User: The target is the molybdopterin synthase catalytic subunit from Desulfoplanes formicivorans.

Target sequence: MDLTALIEEIKQHPRFEDVGMVLSHSGYVRRLSRNGRQVTGFRVDVDDVKCKAVIEEGLAEPGIVDIKLWFNAGKVLGIGDPVMLLVVAGDNRDNVFACLQKTLNRLEEVGAKKKQEFFEEI

Starting minibinder: DKFKMTEEFYDLLLDTVKKYADGDDGSLPFIWVDKDGNLYLVIVDYEYDEDDGEYWISSARIYNLTKLQ

In silico complex, binder last:
Amino acid sequence: MDLTALIEEIKQHPRFEDVGMVLSHSGYVRRLSRNGRQVTGFRVDVDDVKCKAVIEEGLAEPGIVDIKLWFNAGKVLGIGDPVMLLVVAGDNRDNVFACLQKTLNRLEEVGAKKKQEFFEEI
Amino acid sequence: DKFKMTEEFYDLLLDTVKKYADGDDGSLPFIWVDKDGNLYLVIVDYEYDEDDGEYWISSARIYNLTKLQ
Repeated sequence: MDLTALIEEIKQHPRFEDVGMVLSHSGYVRRLSRNGRQVTGFRVDVDDVKCKAVIEEGLAEPGIVDIKLWFNAGKVLGIGDPVMLLVVAGDNRDNVFACLQKTLNRLEEVGAKKKQEFFEEI
Repeated sequence: DKFKMTEEFYDLLLDTVKKYADGDDGSLPFIWVDKDGNLYLVIVDYEYDEDDGEYWISSARIYNLTKLQ
């Protein structure tokens, strides 16, 4: 999935003339996990129904025009591979920042519920 | 050099968990030898998903035993 393609889809939105900001989050597999372990693989399974519900919640936030989401789900990922893209388009910076932060937190809480990390230990 | 997780190896781990897991959450240790003769200890952590009735891998730790000499 290409971030540019998601932004082009947003530009086709009927209300794009109301958009003052487009903000994106690109998540990647890091070499070291948060606890310092050496990552050798990553896999995420997503709940599409819950992800859709989270996006619908985000679209109802003040000033939000469009939200695009992609997960690189259901396959083994290596270091440097993209895990997800989240793009939020809205009227101003304050509304877009708030929406992106809330939506990311909600996606991690209920959407990306099966995160699988694989480590090579010393 | 470093171990890289592949889809083939992930499938092996998942098949192993589905065959031998018992109860809710747990771990399964086993010895694996790759195509180059490297010996590994693999510890697979698994969980039971009550919503879909299946086991899934929450994590795995791979120790290269050939390099411990």

All structures and effects on binding here are computed predictions, not measurements.

What happens with binder substitutions D to Q at position 49, I to F at 57 and S to K at 59?

Model: This variant underperforms the starting design in silico, so that design remains the current lead. Q49 loses the salt bridge to target K114, and K59 trades a hydrogen bond to the target's E117 backbone for contact with F119. F57 keeps target F118 and adds Q116, but the gains apparently fail to offset the losses.

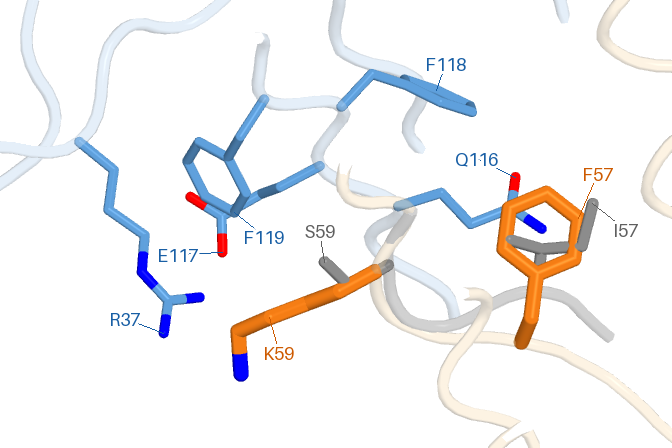
I to F at 57 and S to K at 59 near target Q116 to F119, with old side chains gray, new ones orange and target residues blue. Here and below, any dashes link polar atoms that lie close in one sampled model; a bond that most other predictions lack is treated as absent in the text.

User: What about F to D at position 3, K to Y at 4, T to V at 6 and S to D at 59?

Model: It scores far below the current lead, with no reliable placement on the target. Binder F3 lay against target T40 and E120, and S59 bonded to the target's E117 backbone. Aspartates near those glutamates may be repelled, though no substitution is isolated.

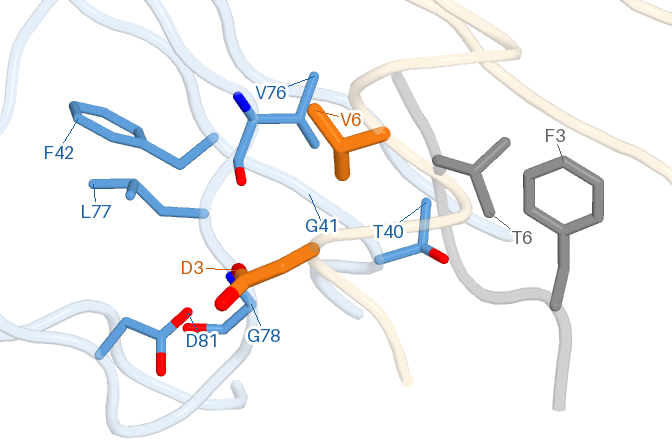
F to D at 3 and T to V at 6, overlaid on the earlier pose near target T40 and V76.

User: And I to V at position 57?

Model: This is predicted to be beneficial and becomes the current lead. Valine still touches target F118 and gains a backbone hydrogen bond to Q116. Binder L13 now reaches F118 too, although E7 loses its salt bridge to target R43. Removing one carbon may let the binder settle better around the aromatic ring.

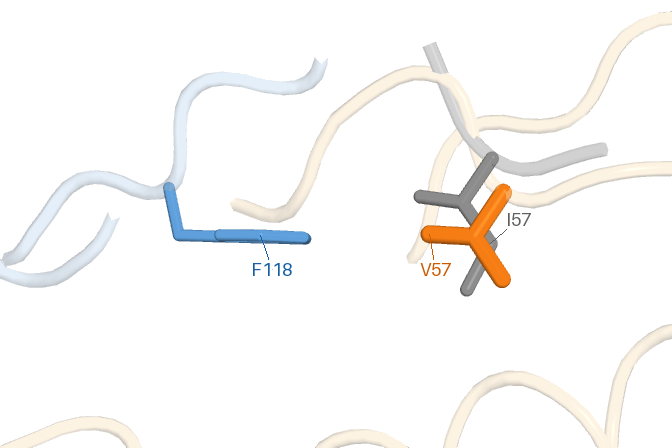
I to V at 57 beside target F118.

User: How do K to Y at position 2, A to F at 60 and I to V at 62 fare?

Model: They are predicted to be strongly deleterious, leaving the binding mode uncertain. Binder A60 and I62 paired with the target's backbone at F119 and E121, as neighboring strands do in a sheet. Phenylalanine at 60 might crowd target F118 and disrupt that pairing.

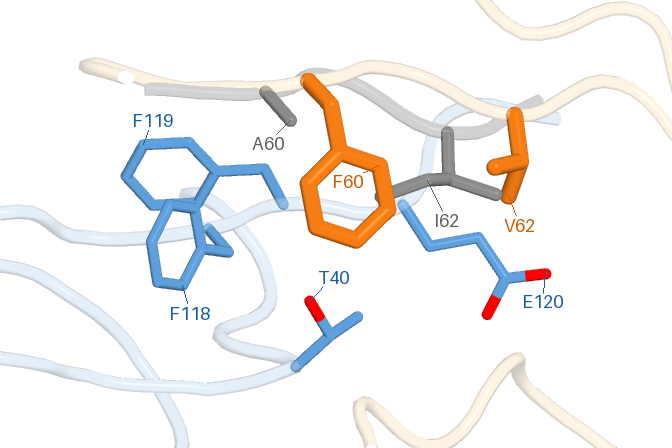
A to F at 60 and I to V at 62 near target F118, F119 and E120.

User: What of F to Q at position 3, V to T at 57 and A to G at 60?

Model: The variant underperforms badly in silico and yields no dependable complex. Binder F3 rested on target T40 and E120, while V57 and A60 met target F118. All three substitutions reduce nonpolar surface, and glycine may also loosen the strand.

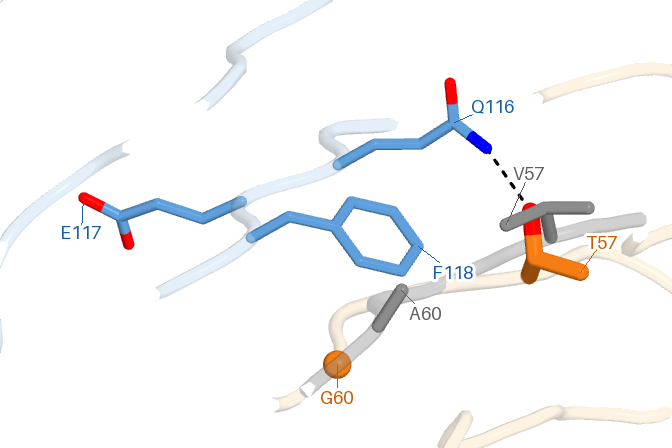
V to T at 57 and A to G at 60 near target Q116, E117 and F118.

User: And K to R at position 2, E to D at 7 and E to K at 47?

Model: This variant scores above the current lead and replaces it. Where K2 only grazed the target, R2 lies against Q38 and forms a salt bridge and a hydrogen bond with E120. D7 retains the contacts with target K75 and V76, and position 47 makes no stable contact either way. Arginine is a plausible contributor, but is not tested alone.

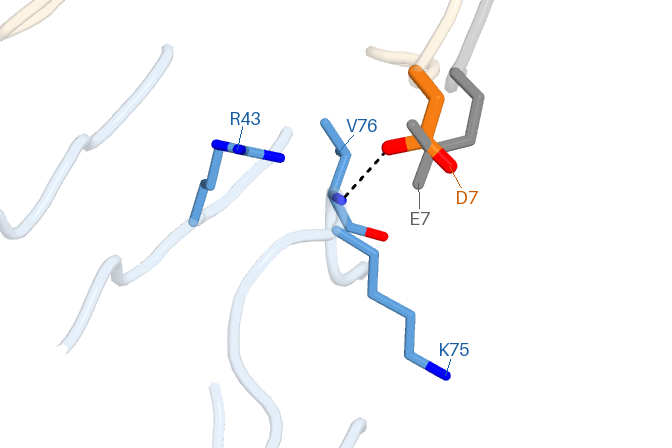
E to D at 7 near target R43, K75 and V76.

User: What about F to A at position 3, M to F at 5, S to N at 59 and L to I at 68?

Model: Binding is predicted to be much weaker, and no trustworthy pose emerges. Binder M5 nestled among target T40, G41, V76 and F118, where a rigid ring may fit less well than flexible methionine. Alanine at 3 also removes the ring that covered target T40 and E120.

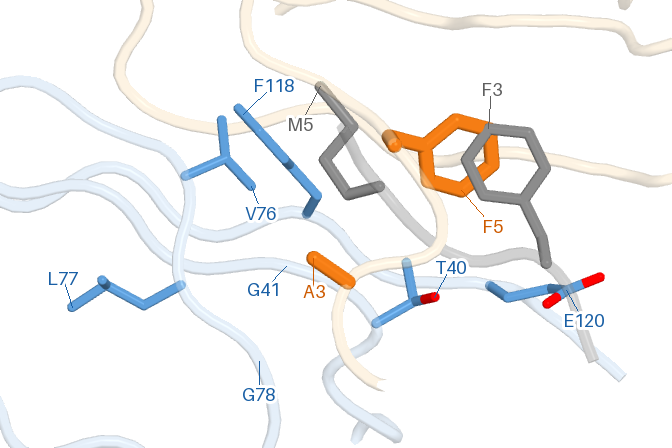
F to A at 3 and M to F at 5 near target T40, V76, F118 and E120.

User: How about M to L at position 5, Y to H at 10, S to K at 59 and I to N at 62?

Model: It scores far below the current lead and cannot be placed with confidence. Binder Y10 hydrogen-bonded to target R43 and Q116 and shared the V76 and F118 surface with binder M5. Shorter histidine and branched leucine may fit that patch poorly, though the other substitutions could also matter.

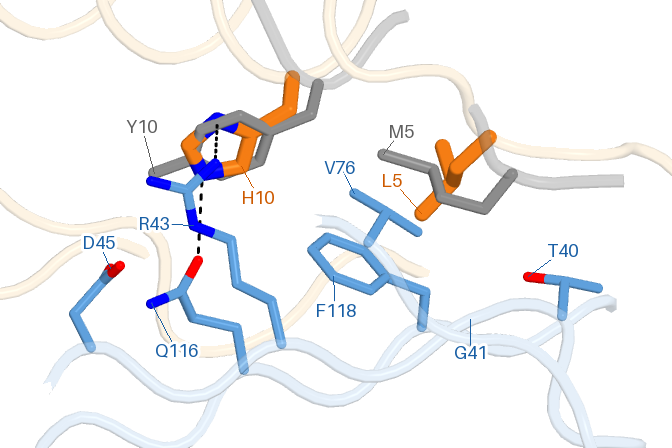
M to L at 5 and Y to H at 10 near target R43, V76, Q116 and F118.

User: And Y to F at position 63?

Model: It is predicted to be neutral, so the current lead stays. Either ring rests against target E121, suggesting that the hydroxyl adds little.

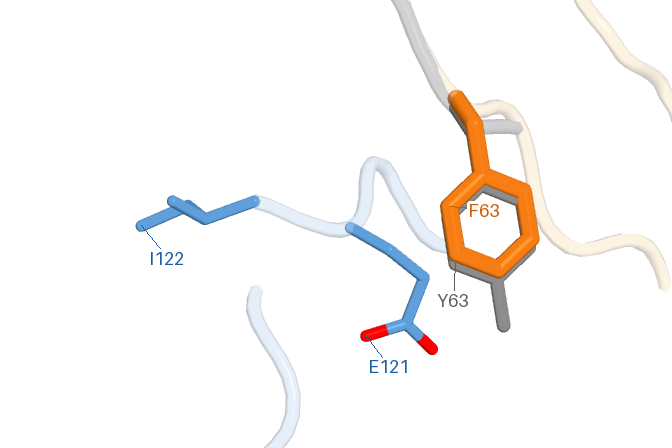
Y to F at 63 beside target E121 and I122.

User: What does V to A at position 57 do?

Model: It scores about level with the current lead, which keeps valine. Alanine loses target F118 and only brushes Q116, while binder D51 gains a salt bridge to target K113. Since valine also outperforms isoleucine in silico, bulk seems unnecessary here.

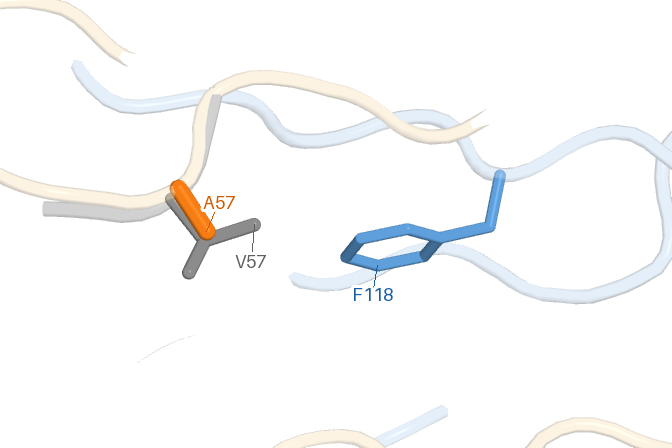
V to A at 57 beside target F118.

User: And D to E at position 7, A to L at 60, I to V at 62 and Y to L at 63?

Model: Together they are predicted to be highly deleterious, with no credible docking. Glutamate at 7 was compatible with the starting interface, so suspicion falls on the binder strand that paired with target E117, F119 and E121. Leucine at 60 may be too large beside target F118.

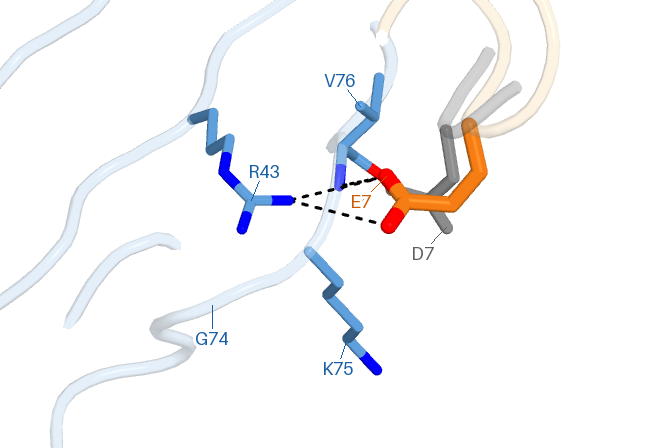
D to E at 7 near target R43, K75 and V76.

User: What about R to E at position 2, K to E at 4, D to E at 7 and Y to L at 10?

Model: This variant underperforms the current lead in silico. Position 2 gives up target E120 for a salt bridge with R31, E7 regains target R43, and position 4 still only skims target T40. L10 keeps target F118 but loses V76 and the hydrogen bonds to R43 and Q116. The new charge pairs seemingly cannot compensate.

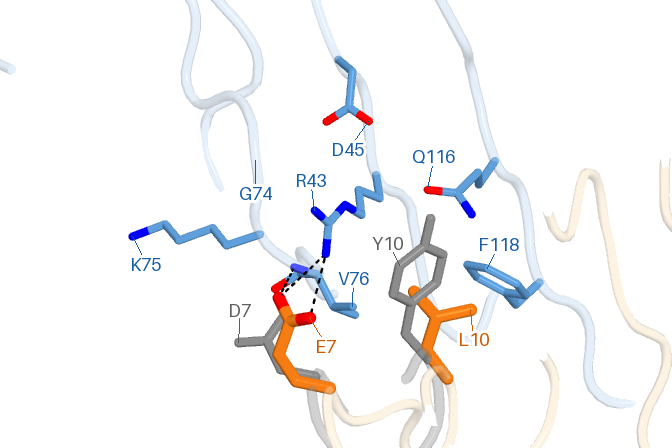
D to E at 7 and Y to L at 10 near target R43, V76, Q116 and F118.

User: How do F to W at position 3, M to S at 5, Y to I at 63 and L to N at 68 fare?

Model: The variant is predicted to bind far more weakly, and its pose is unresolved. Serine probably cannot fill methionine's space between target T40, V76 and F118, while tryptophan may crowd T40 and E120. The individual effects cannot be separated.

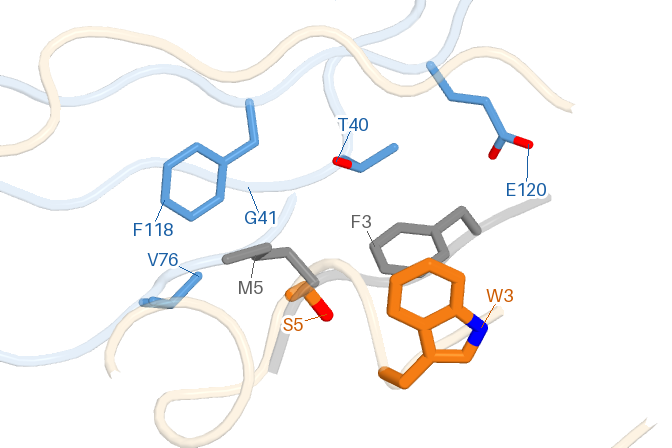
F to W at 3 and M to S at 5 near target T40, V76, F118 and E120.

User: And L to F at position 41, D to S at 45, S to R at 58 and Y to F at 63?

Model: This outperforms the current lead in silico, and all four substitutions carry forward. S58 hardly engaged the target, whereas R58 hydrogen-bonds to the K115 backbone and meets E117 through both backbone pairing and a salt bridge. Binder R61 also gains a salt bridge to target E121, although M5, Y10 and S59 in the binder each lose a hydrogen bond.

Positions 41 and 45 make no lasting contact, and F63 alone scores as neutral. Positive charge along the target's glutamate-rich strand is therefore a likely, though unisolated, explanation.

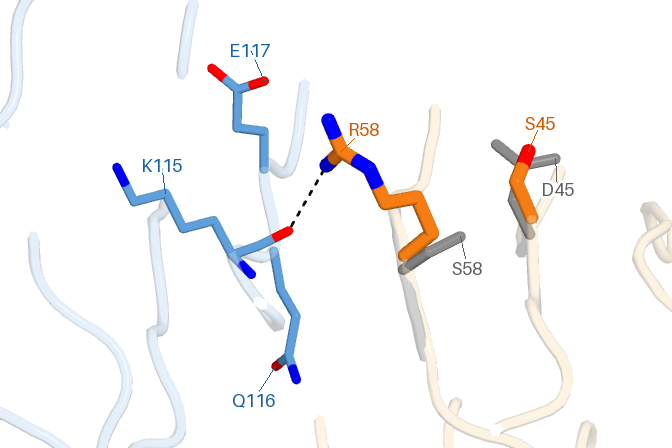
D to S at 45 and S to R at 58, with target K115, Q116 and E117.

User: What about T to D at position 66?

Model: The prediction is neutral, and threonine stays. Neither residue holds a contact with the target from this loop.

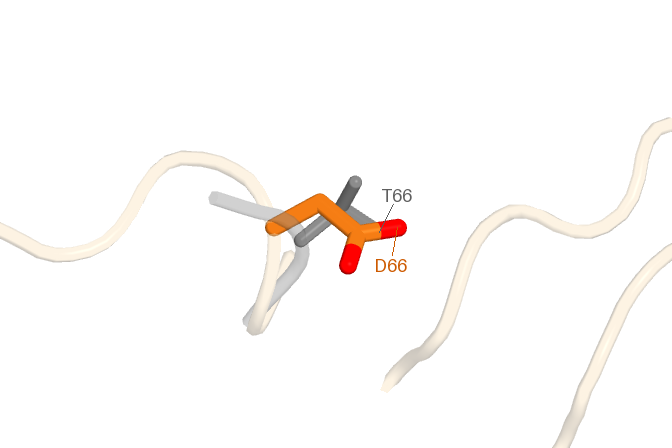
T to D at 66, with no target residue near enough to draw.

User: And Y to Q at position 10?

Model: This single substitution scores far below the current lead. Glutamine touches target V76 and F118 but loses tyrosine's packing and hydrogen bond with R43. Nearby, binder M5 and D7 lose hydrogen bonds to target T40 and V76, respectively. Tyrosine's hydroxyl-tipped ring seems to brace this whole region.

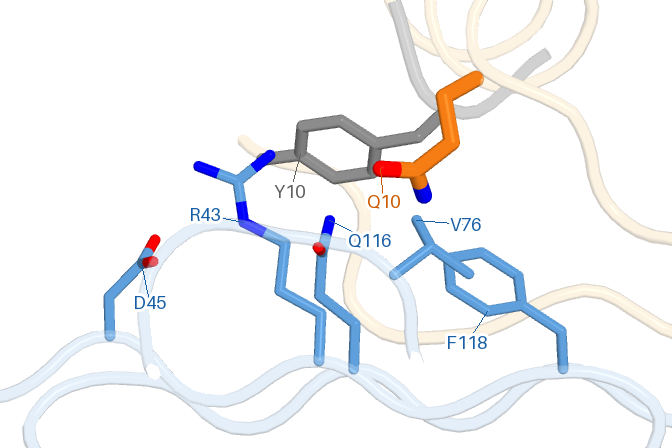
Y to Q at 10 near target R43, V76 and F118.

User: What does D to N at position 52 do?

Model: It roughly matches the current lead in silico and is not kept. The uncharged amide loses the salt bridge to target K114, perhaps cheaply because binder D49 also pairs with that lysine.

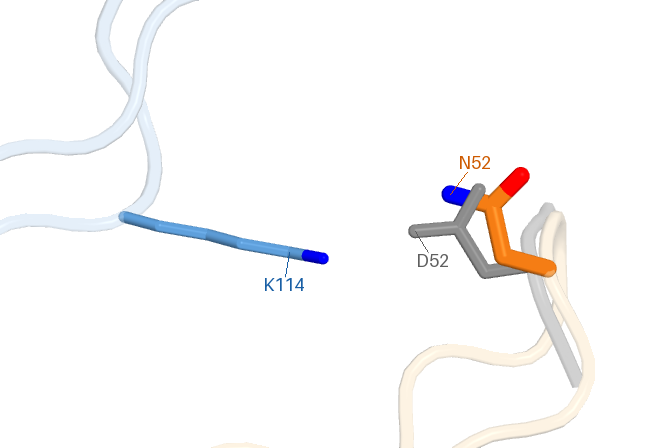
D to N at 52 beside target K114.

User: How about R to N at position 2, L to I at 13, V to M at 57 and A to I at 60?

Model: Much weaker binding is predicted. N2 loses the salt bridge to target E120, and I13 and M57 both lose target F118. I60 preserves its backbone pairing and F118 contact, but binder Y10 no longer hydrogen-bonds to target R43. Extra bulk may displace the neighbors around F118 even while the strands stay paired.

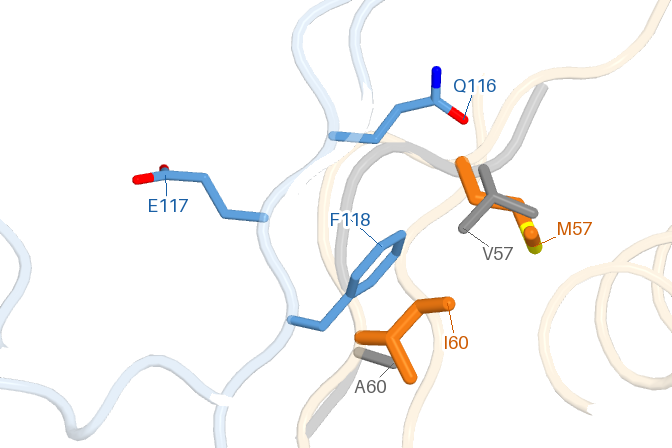
V to M at 57 and A to I at 60 near target Q116, E117 and F118.

User: And D to E at position 49?

Model: This is predicted to be neutral, leaving the current lead unchanged. The longer glutamate still touches target K114 but moves its salt bridge to K113, apparently an even exchange.

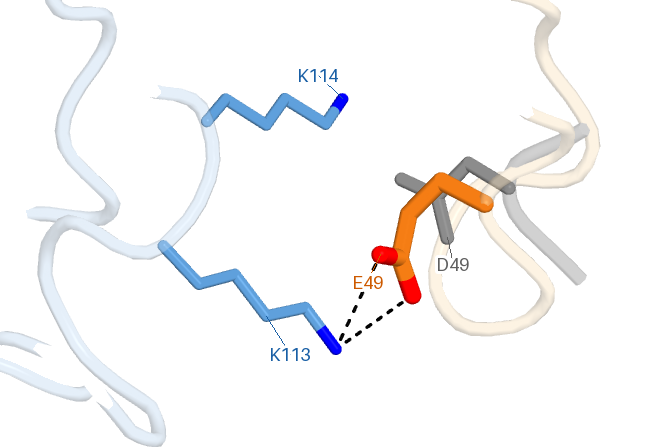
D to E at 49 beside target K113 and K114.

User: Which design is best overall, and what does this target want from a binder?

Model: The best is the current lead, which scores far above the starting design: DRFKMTDEFYDLLLDTVKKYADGDDGSLPFIWVDKDGNLYFVIVSYKYDEDDGEYWVRSARIFNLTKLQ

It carries R2, D7, F41, S45, K47, V57, R58 and F63 as its substituted residues.

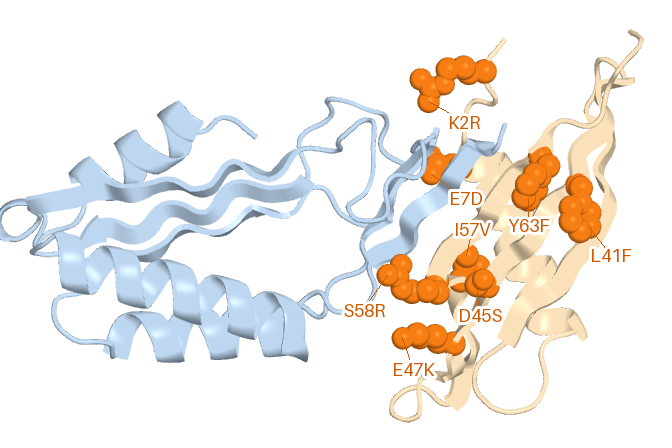
The whole final complex, with the target pale blue, the binder pale orange and side chains that differ from the start as orange spheres.

The predictions favor a binder strand, positions 58 to 62, that pairs with the target's backbone at E117, F119 and E121, while binder M5, Y10, L13, V57 and A60 surround target F118. The clearest side-chain preferences are tyrosine at 10, which reaches target R43, and a small nonpolar residue at 57.

Combined substitutions suggest, less firmly, keeping phenylalanine at 3, methionine at 5, alanine at 60 and isoleucine at 62, with arginines at 2 and 58 facing target E120 and E117. There is more freedom elsewhere: either acid serves at 49, the charge at 52 is dispensable, and tyrosine or phenylalanine suits 63.

The predictions argue against replacing Y10 and, more tentatively, against bulky residues or glycine at 60, reshaping the side chains at 3 and 5, and placing acids beside the target's glutamates.